The target is a MobA/VirD2-like nuclease domain-containing protein from Nostocales.

Target sequence: MIIIESALTDFLLINKLDRKQQRLMANLVNVGEATPYIVNTFNKRSKLRPRLKKFGIYVKLIFKDIQNVSQEENYQQLLDKYLKDIGWNDLQYIAFITYSSDYAQIEIILNRVISETKIIDLKCLKASRRQYKILHRAYTQMCK

Starting minibinder sequence: QFTERELRRAIRFAIRQVRPFAELLDGRVRGFNVSIFSDDGSVRMTPLLFTRRGVTEVNVYIAP

Computed backbone of the complex, before any changes:
């Protein structure tokens, strides 16, 4: 398993992912909405903190054990458990899934801005061993 | 624990997974640090991503 994390300075990445990827799930936005609406809602929320430059989070999760390919619904449950256990389940986000011959991947765009007074600290974007252990536990539970 | 060959393959694969993200931002990956944890042989990498909007750190975690 691999975790990749980075800060974002815009939400235009959502357009690029949505052209190439299947939507998996979303929070604080309807996953069925048109892409321009989704990007606008992310931008509107980030503007509650207008001086914040790095207002987004990019995450990529890679699962190399493709022999136990699971259904989309199971990946939704995995992602929901992972985000809950790391404390990000209440963030605005949209997630995309890709299946390839060698791996499955989930790409997530999250908004760091919760409200005018609440954001996720950048130092939480470390792809930590704790995050990996939580992800591995959630993945192991999914493959049972 | 990774063998030396497995470790090189895992690092190379991880860099290949960062590059599509860099390209989505019209950026390039330049340099990285690698830390190996002695207890389980897991790896943390910190590639630097150079874009028009500046330099950002990408954080990567890999386990056997």

All the structures and binding outcomes described here are predicted by computer, and none has been measured.

The first trial is Asn59→Lys, in the binder's fifth strand. Asn59 pairs its backbone with that of target Glu5, hydrogen-bonds to the backbone of target Leu125 and rests against target Lys126. Predicted affinity is essentially unchanged, so the starting sequence remains the working design. Lysine keeps all these interactions, and the strand pairing probably needs little from this side chain.

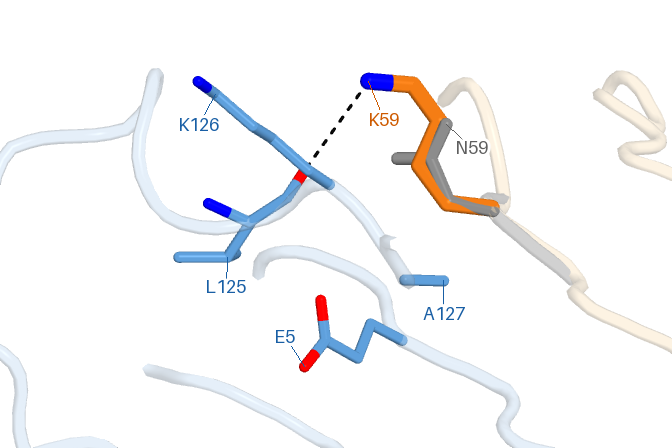
Asn59→Lys near target Glu5, Leu125, Lys126 and Ala127, with the old side chain in gray, the new one in orange and the target in blue. Throughout, dashed lines are the polar contacts of just the one model drawn; the text goes by what most predictions agree on, which may be fewer bonds.

Gln17→His alters the binder's first helix, where the glutamine touches target Ile62 and its backbone hydrogen-bonds to target Lys60. The mutation is computed to be neutral and is not kept. Histidine preserves those contacts, packs against the target's Lys60 and Tyr103, and hydrogen-bonds to its Gln105. A longer list of contacts does not necessarily mean tighter predicted binding.

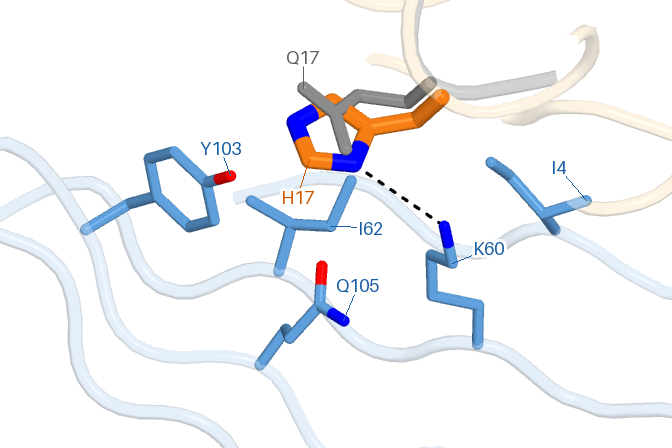
Gln17→His with target Ile4, Lys60, Ile62, Tyr103 and Gln105.

Pro64→Ala changes the binder's C-terminal residue, which only grazes target Tyr132. Predicted affinity increases, and Ala64 enters the working design. The alanine has no lasting contact itself, but its neighbor Ala63 now packs and pairs backbones with target Met1, while binder Arg44 gains a hydrogen bond to the backbone of target Ala127. Removing the rigid proline may let the end of the strand settle against the target.

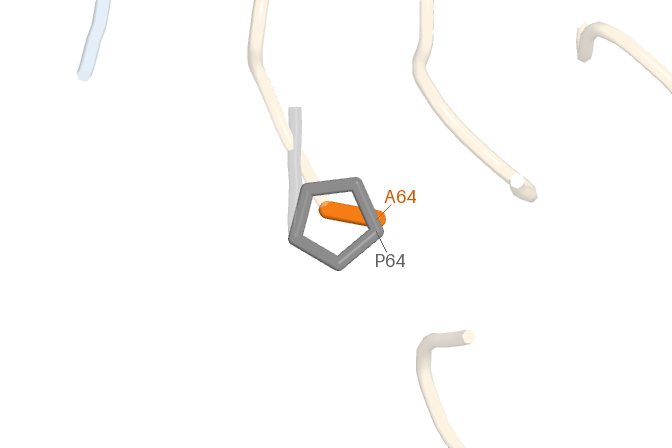
Pro64→Ala, with no target residue near enough to be drawn.

Back in the fifth strand, Glu57→Ile replaces a residue whose backbone hydrogen-bonds to target Ser6. This is predicted to weaken binding sharply, and Glu57 stays. Isoleucine makes no persistent contact, and the binder shifts so that its residues 31 to 33 meet target Glu5 and Ser6. Binder Phe21 loses target Ser6 and Leu8, and binder Asp39 loses its salt bridge to target Arg129. A branched, hydrophobic side chain may favor a different docking arrangement, though the original backbone contact does not explain why.

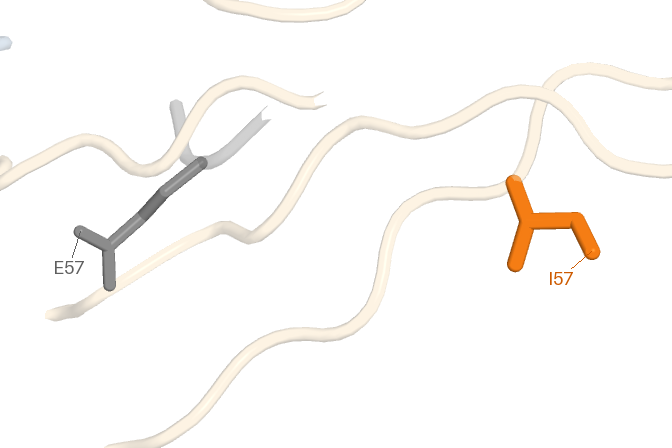
Glu57→Ile, with the old binder overlaid on the new pose and no target residue close enough to show.

Arg53→Lys swaps one positive residue for another in a binder loop. The arginine forms a salt bridge with target Asp10, packs against it and hydrogen-bonds to the backbone of target Thr9. The swap is predicted to be tolerated, without a gain, and is set aside. Lysine retains only the salt bridge, which suggests that charge pairing is the more important job here.

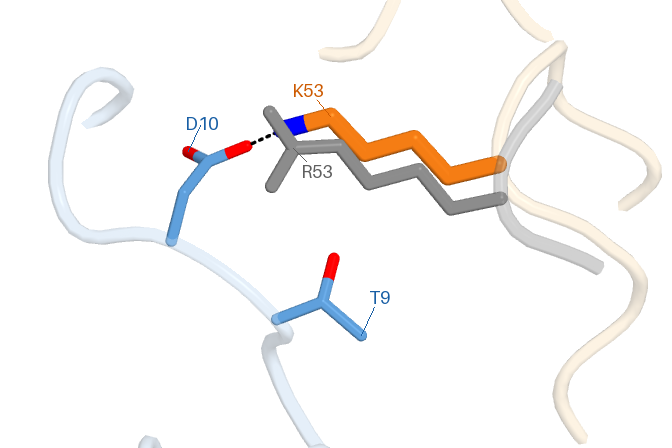
Arg53→Lys beside target Thr9 and Asp10.

Tyr61→Asp puts a short acid in the binder's fifth strand. Tyr61 pairs backbones with target Ile3 and lays its ring against the target's Ala127, Arg129 and Tyr132. Predicted affinity is far lower, and the tyrosine is retained. With aspartate, no reliable bound arrangement emerges, so there are no new contacts to interpret. The likely costs are the loss of broad aromatic packing and aspartate's poor fit in strands, which a nearby arginine apparently cannot offset.

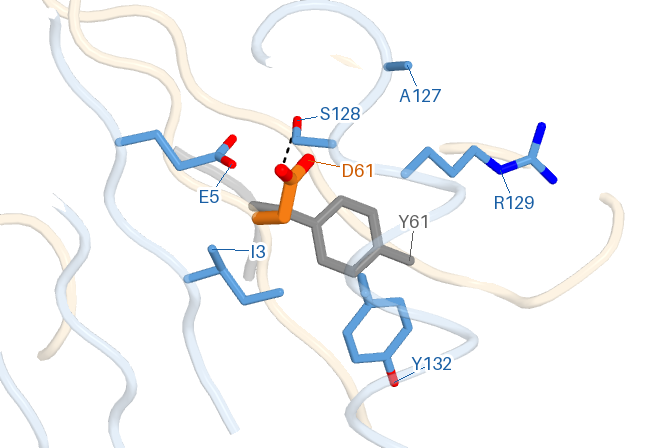
Tyr61→Asp with target Ile3, Glu5, Ala127, Ser128, Arg129 and Tyr132.

In Asp40→Tyr, an aromatic ring replaces a binder loop residue that forms a salt bridge with target Arg129. The mutation is computed to be strongly unfavorable and is dropped. Tyrosine finds no stable partner. The binder's Asp39 and Phe37 also lose touch with Arg129, and its Arg44 lets go of target Ala127. Asp40 therefore seems to help hold this whole region in place around the target's positive charge.

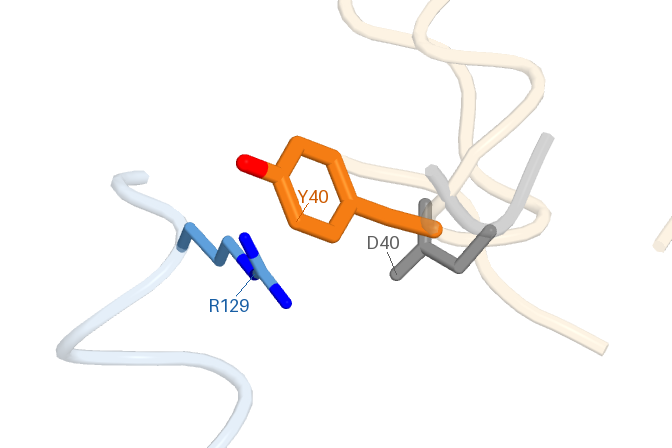
Asp40→Tyr and target Arg129.

Leu24→Asn makes a position in the binder's first helix polar. The leucine lies against target Leu13 and Lys16, with a hydrogen bond from its backbone to the lysine. The change is computed to be favorable, and Asn24 joins the working design. Asparagine makes the same contacts, so they do not explain the gain. One possibility is that an amide suits a partly exposed spot beside a lysine better than a hydrocarbon does.

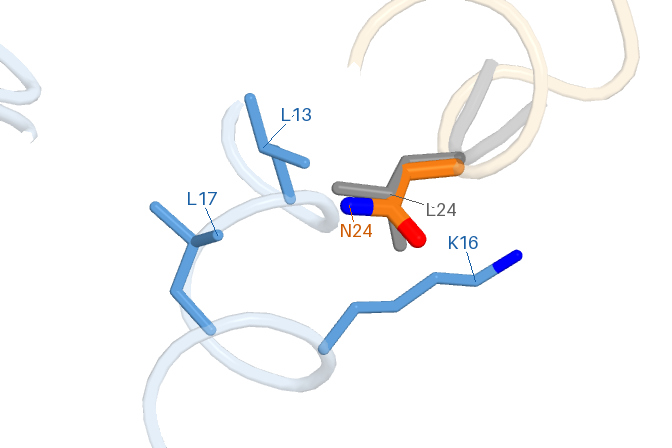
Leu24→Asn near target Leu13, Lys16 and Leu17.

A turn earlier in that helix, Pro20→Glu replaces a proline that has no regular contact with the target. Predicted affinity is higher, and Glu20 is carried forward. It forms a salt bridge with target Lys60. Among other adjustments, binder Ala14 now packs on target Ile2 and binder Tyr61 hydrogen-bonds to target Arg129, while the backbone of binder Gln17 releases Lys60. The benefit could come from the new charge pair, from freeing the helix of a proline, or from both.

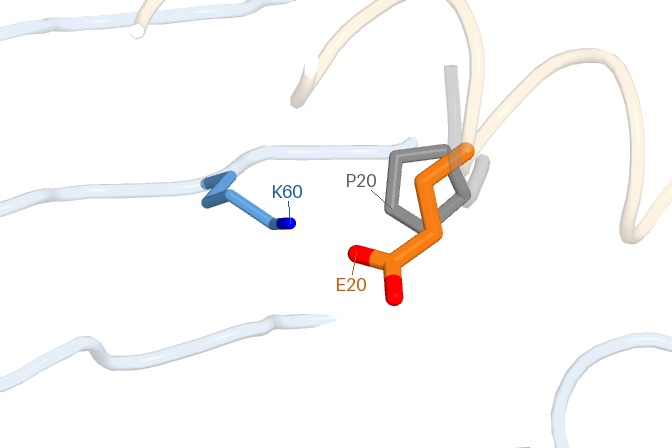
Pro20→Glu and target Lys60.

Phe21→Tyr adds a hydroxyl to the binder ring that nestles among the target's Ser6, Leu8, Leu13 and Tyr58. Predicted affinity barely moves, and the working design keeps phenylalanine. Tyrosine touches the same residues, while binder Leu25 reaches target Leu13 and binder Glu20 loses its salt bridge. This largely hydrophobic patch appears to accept either ring.

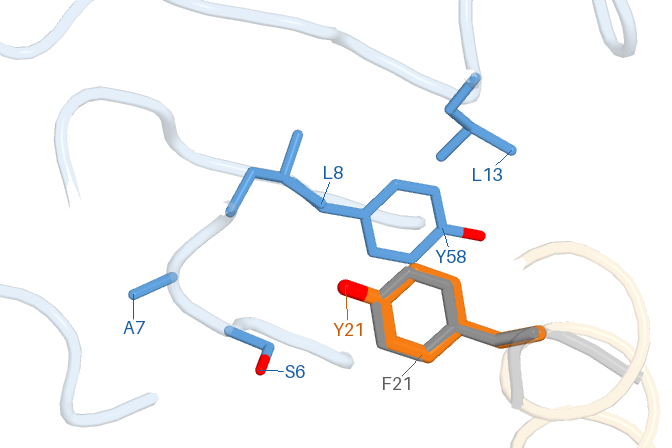
Phe21→Tyr among target Ser6, Ala7, Leu8, Leu13 and Tyr58.

Ala14→Tyr enlarges a residue of the binder's first helix that sits against target Ile2. The mutation is predicted to be severely damaging and is discarded. Despite its size, tyrosine hardly reaches Ile2. Binder Val18 loses target Ile4, and binder Phe21 leaves the target's Leu8 and Leu13 for its Ile4, Glu5 and Lys60. There is probably too little room for a ring, so the helix's packing is disturbed well beyond the mutated site.

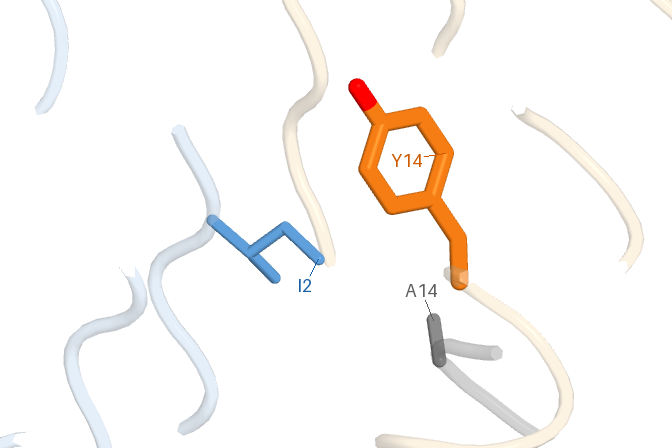
Ala14→Tyr and target Ile2.

Asp39→Glu lengthens another of the binder's loop acids, also salt-bridged to target Arg129. The computed effect on affinity is negligible, so Asp39 stays. Glutamate keeps the bridge, although binder Tyr61 loses its hydrogen bond to the same arginine. The long, flexible arginine can presumably meet an acid of either length.

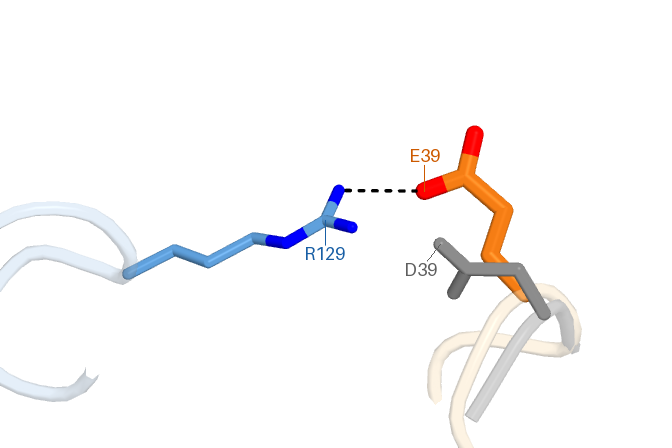
Asp39→Glu and target Arg129.

Glu57→Asp shortens the binder strand residue whose backbone bonds to target Ser6. Predicted affinity holds about level, and the mutation is not adopted. The hydrogen bond survives. Set beside the isoleucine result, this suggests that an acidic, or at least polar, side chain matters more here than its exact length.

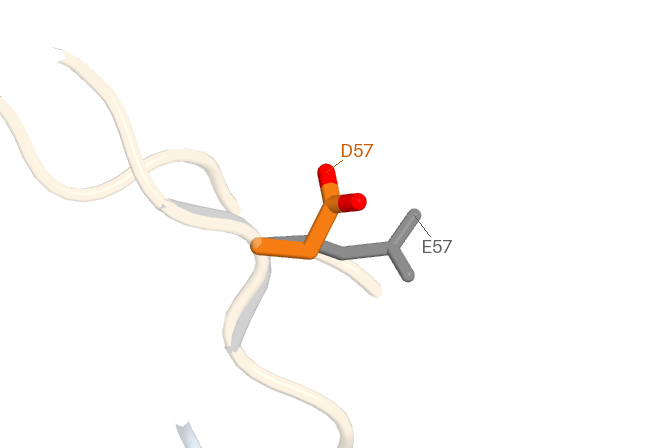
Glu57→Asp, with no target residue within drawing range.

Ala10→Arg introduces a long, charged side chain where the binder's first helix just brushes target Ile2. It is predicted to be tolerated but no better, and alanine remains. Arginine only skims target Met1 and Ile2. Elsewhere, binder Asp26 gains a salt bridge to target Lys16, while the binder's C-terminus loses its hydrogen bonds to target Tyr132. Position 10 probably lies at the rim, where extra bulk can point into solvent.

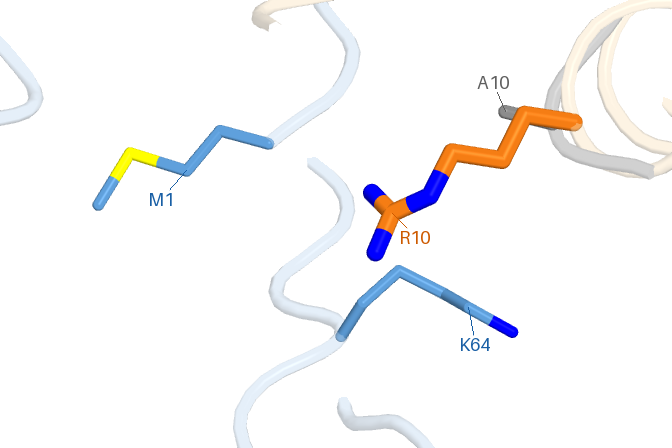
Ala10→Arg near target Met1 and Lys64.

Arg53→His returns to the binder loop, where arginine packs on target Thr9, bonds to its backbone and pairs with target Asp10. Predicted affinity decreases steeply, and Arg53 is kept. Histidine hydrogen-bonds to Thr9 and touches target Leu8, but the salt bridge is gone. Binder Phe21 also slips off target Leu8 and Leu13, and binder Ala14 off target Ile2. Since lysine is tolerated, the shorter, mostly uncharged histidine likely lacks the reach and charge that secure this end of the interface.

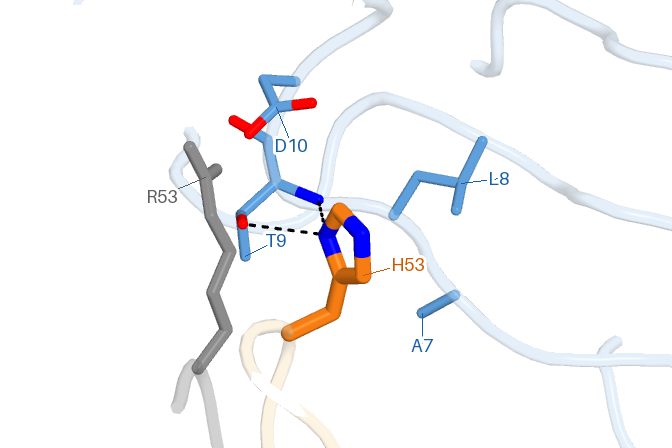
Arg53→His with target Ala7, Leu8, Thr9 and Asp10, the old binder overlaid on the new pose.

Glu20→Arg reverses the charge of the binder helix residue that pairs with target Lys60. Predicted affinity is about the same, and the working design retains Glu20. Arginine makes no consistent contact, so the salt bridge appears dispensable. The earlier gain at this position may owe more to removing proline than to adding an acid.

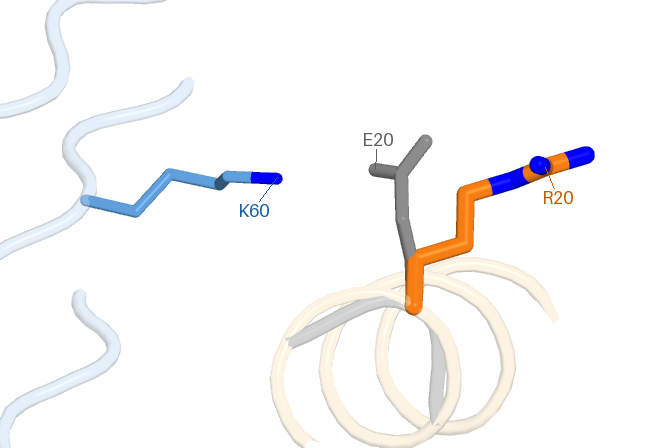
Glu20→Arg and target Lys60.

Phe13→Lys trades a ring for a charged chain in the binder's first helix, at a position touching the target's Ile2, Ile62 and Tyr103. The trade is computed to be neutral and is not carried forward. Lysine packs against the same residues, and binder Gln17 adds packing against target Lys60. The hydrocarbon stretch of lysine can plausibly cover this surface while its charged tip stays in water.

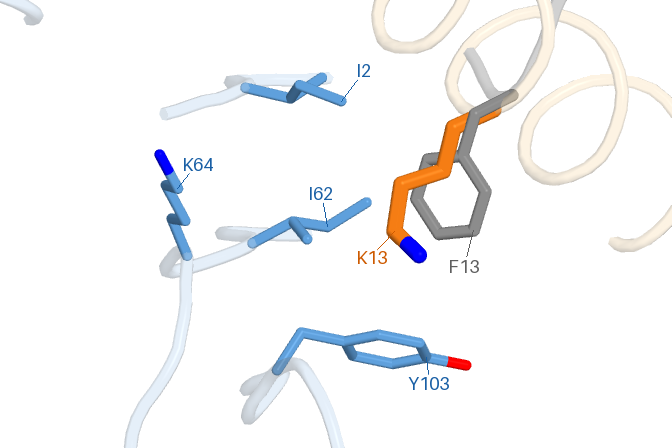
Phe13→Lys with target Ile2, Ile62, Lys64 and Tyr103.

Val34→Thr adds polarity to a binder loop residue that has no sustained contact with the target. Predicted affinity shows no real change, and valine stays. Threonine likewise stays clear of the target, though binder Ala63 loses a hydrogen bond to target Tyr132. A similarly shaped residue away from the interface would be expected to matter little.

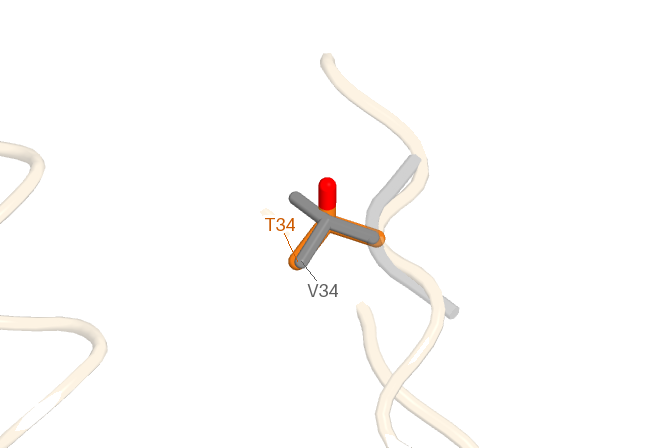
Val34→Thr, with no target residue near enough to appear.

The best design overall combines Pro64→Ala, Leu24→Asn and Pro20→Glu. Its predicted affinity is much higher than that of the starting binder, and its interface is modelled with confidence.

Final sequence: QFTERELRRAIRFAIRQVREFAENLDGRVRGFNVSIFSDDGSVRMTPLLFTRRGVTEVNVYIAA

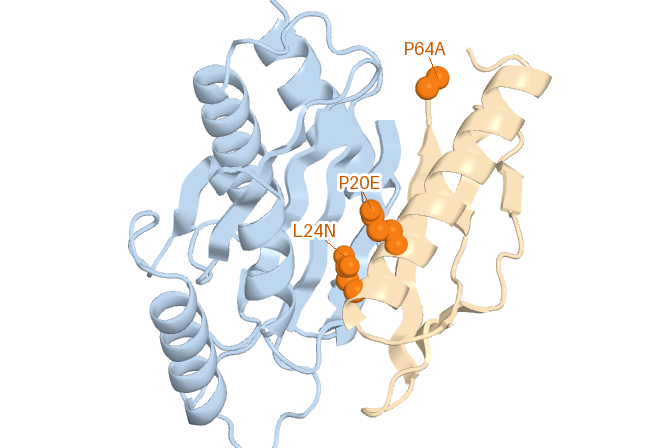
The whole final complex, with the target in pale blue, the binder in pale orange and the side chains that differ from the start as orange spheres.

For this target, the predictions favor a binder that pairs a strand with the target's N-terminal strand and lays a helix alongside. Binder residues 59, 61 and 63 supply the backbone pairing, to target Glu5, Ile3 and Met1, while binder Val60 and Ile62 cover target Ile4 and Ile2. Position 61 favors its tyrosine, whose ring lies against target Ala127, Arg129 and Tyr132. Position 57 accepts either acid, and position 59 asparagine or lysine.

On the binder's helix, the predictions favor a small residue at 14, facing target Ile2, and accept either phenylalanine or tyrosine at 21, facing target Leu8, Leu13 and Tyr58. Position 13 can pack with a ring or a lysine chain, and asparagine is preferred to leucine at 24. In the loops, the favored arrangement has aspartate at 40 and either acid at 39 to meet target Arg129, with arginine or lysine at 53 to meet target Asp10.

The predictions argue against proline at binder positions 20 and 64, and much more strongly against tyrosine at 14 or 40, histidine at 53, isoleucine at 57 and aspartate at 61. Where those damaging mutations still yield a bound model, contacts are lost elsewhere too, so a substitution is best judged by what it does to the whole interface.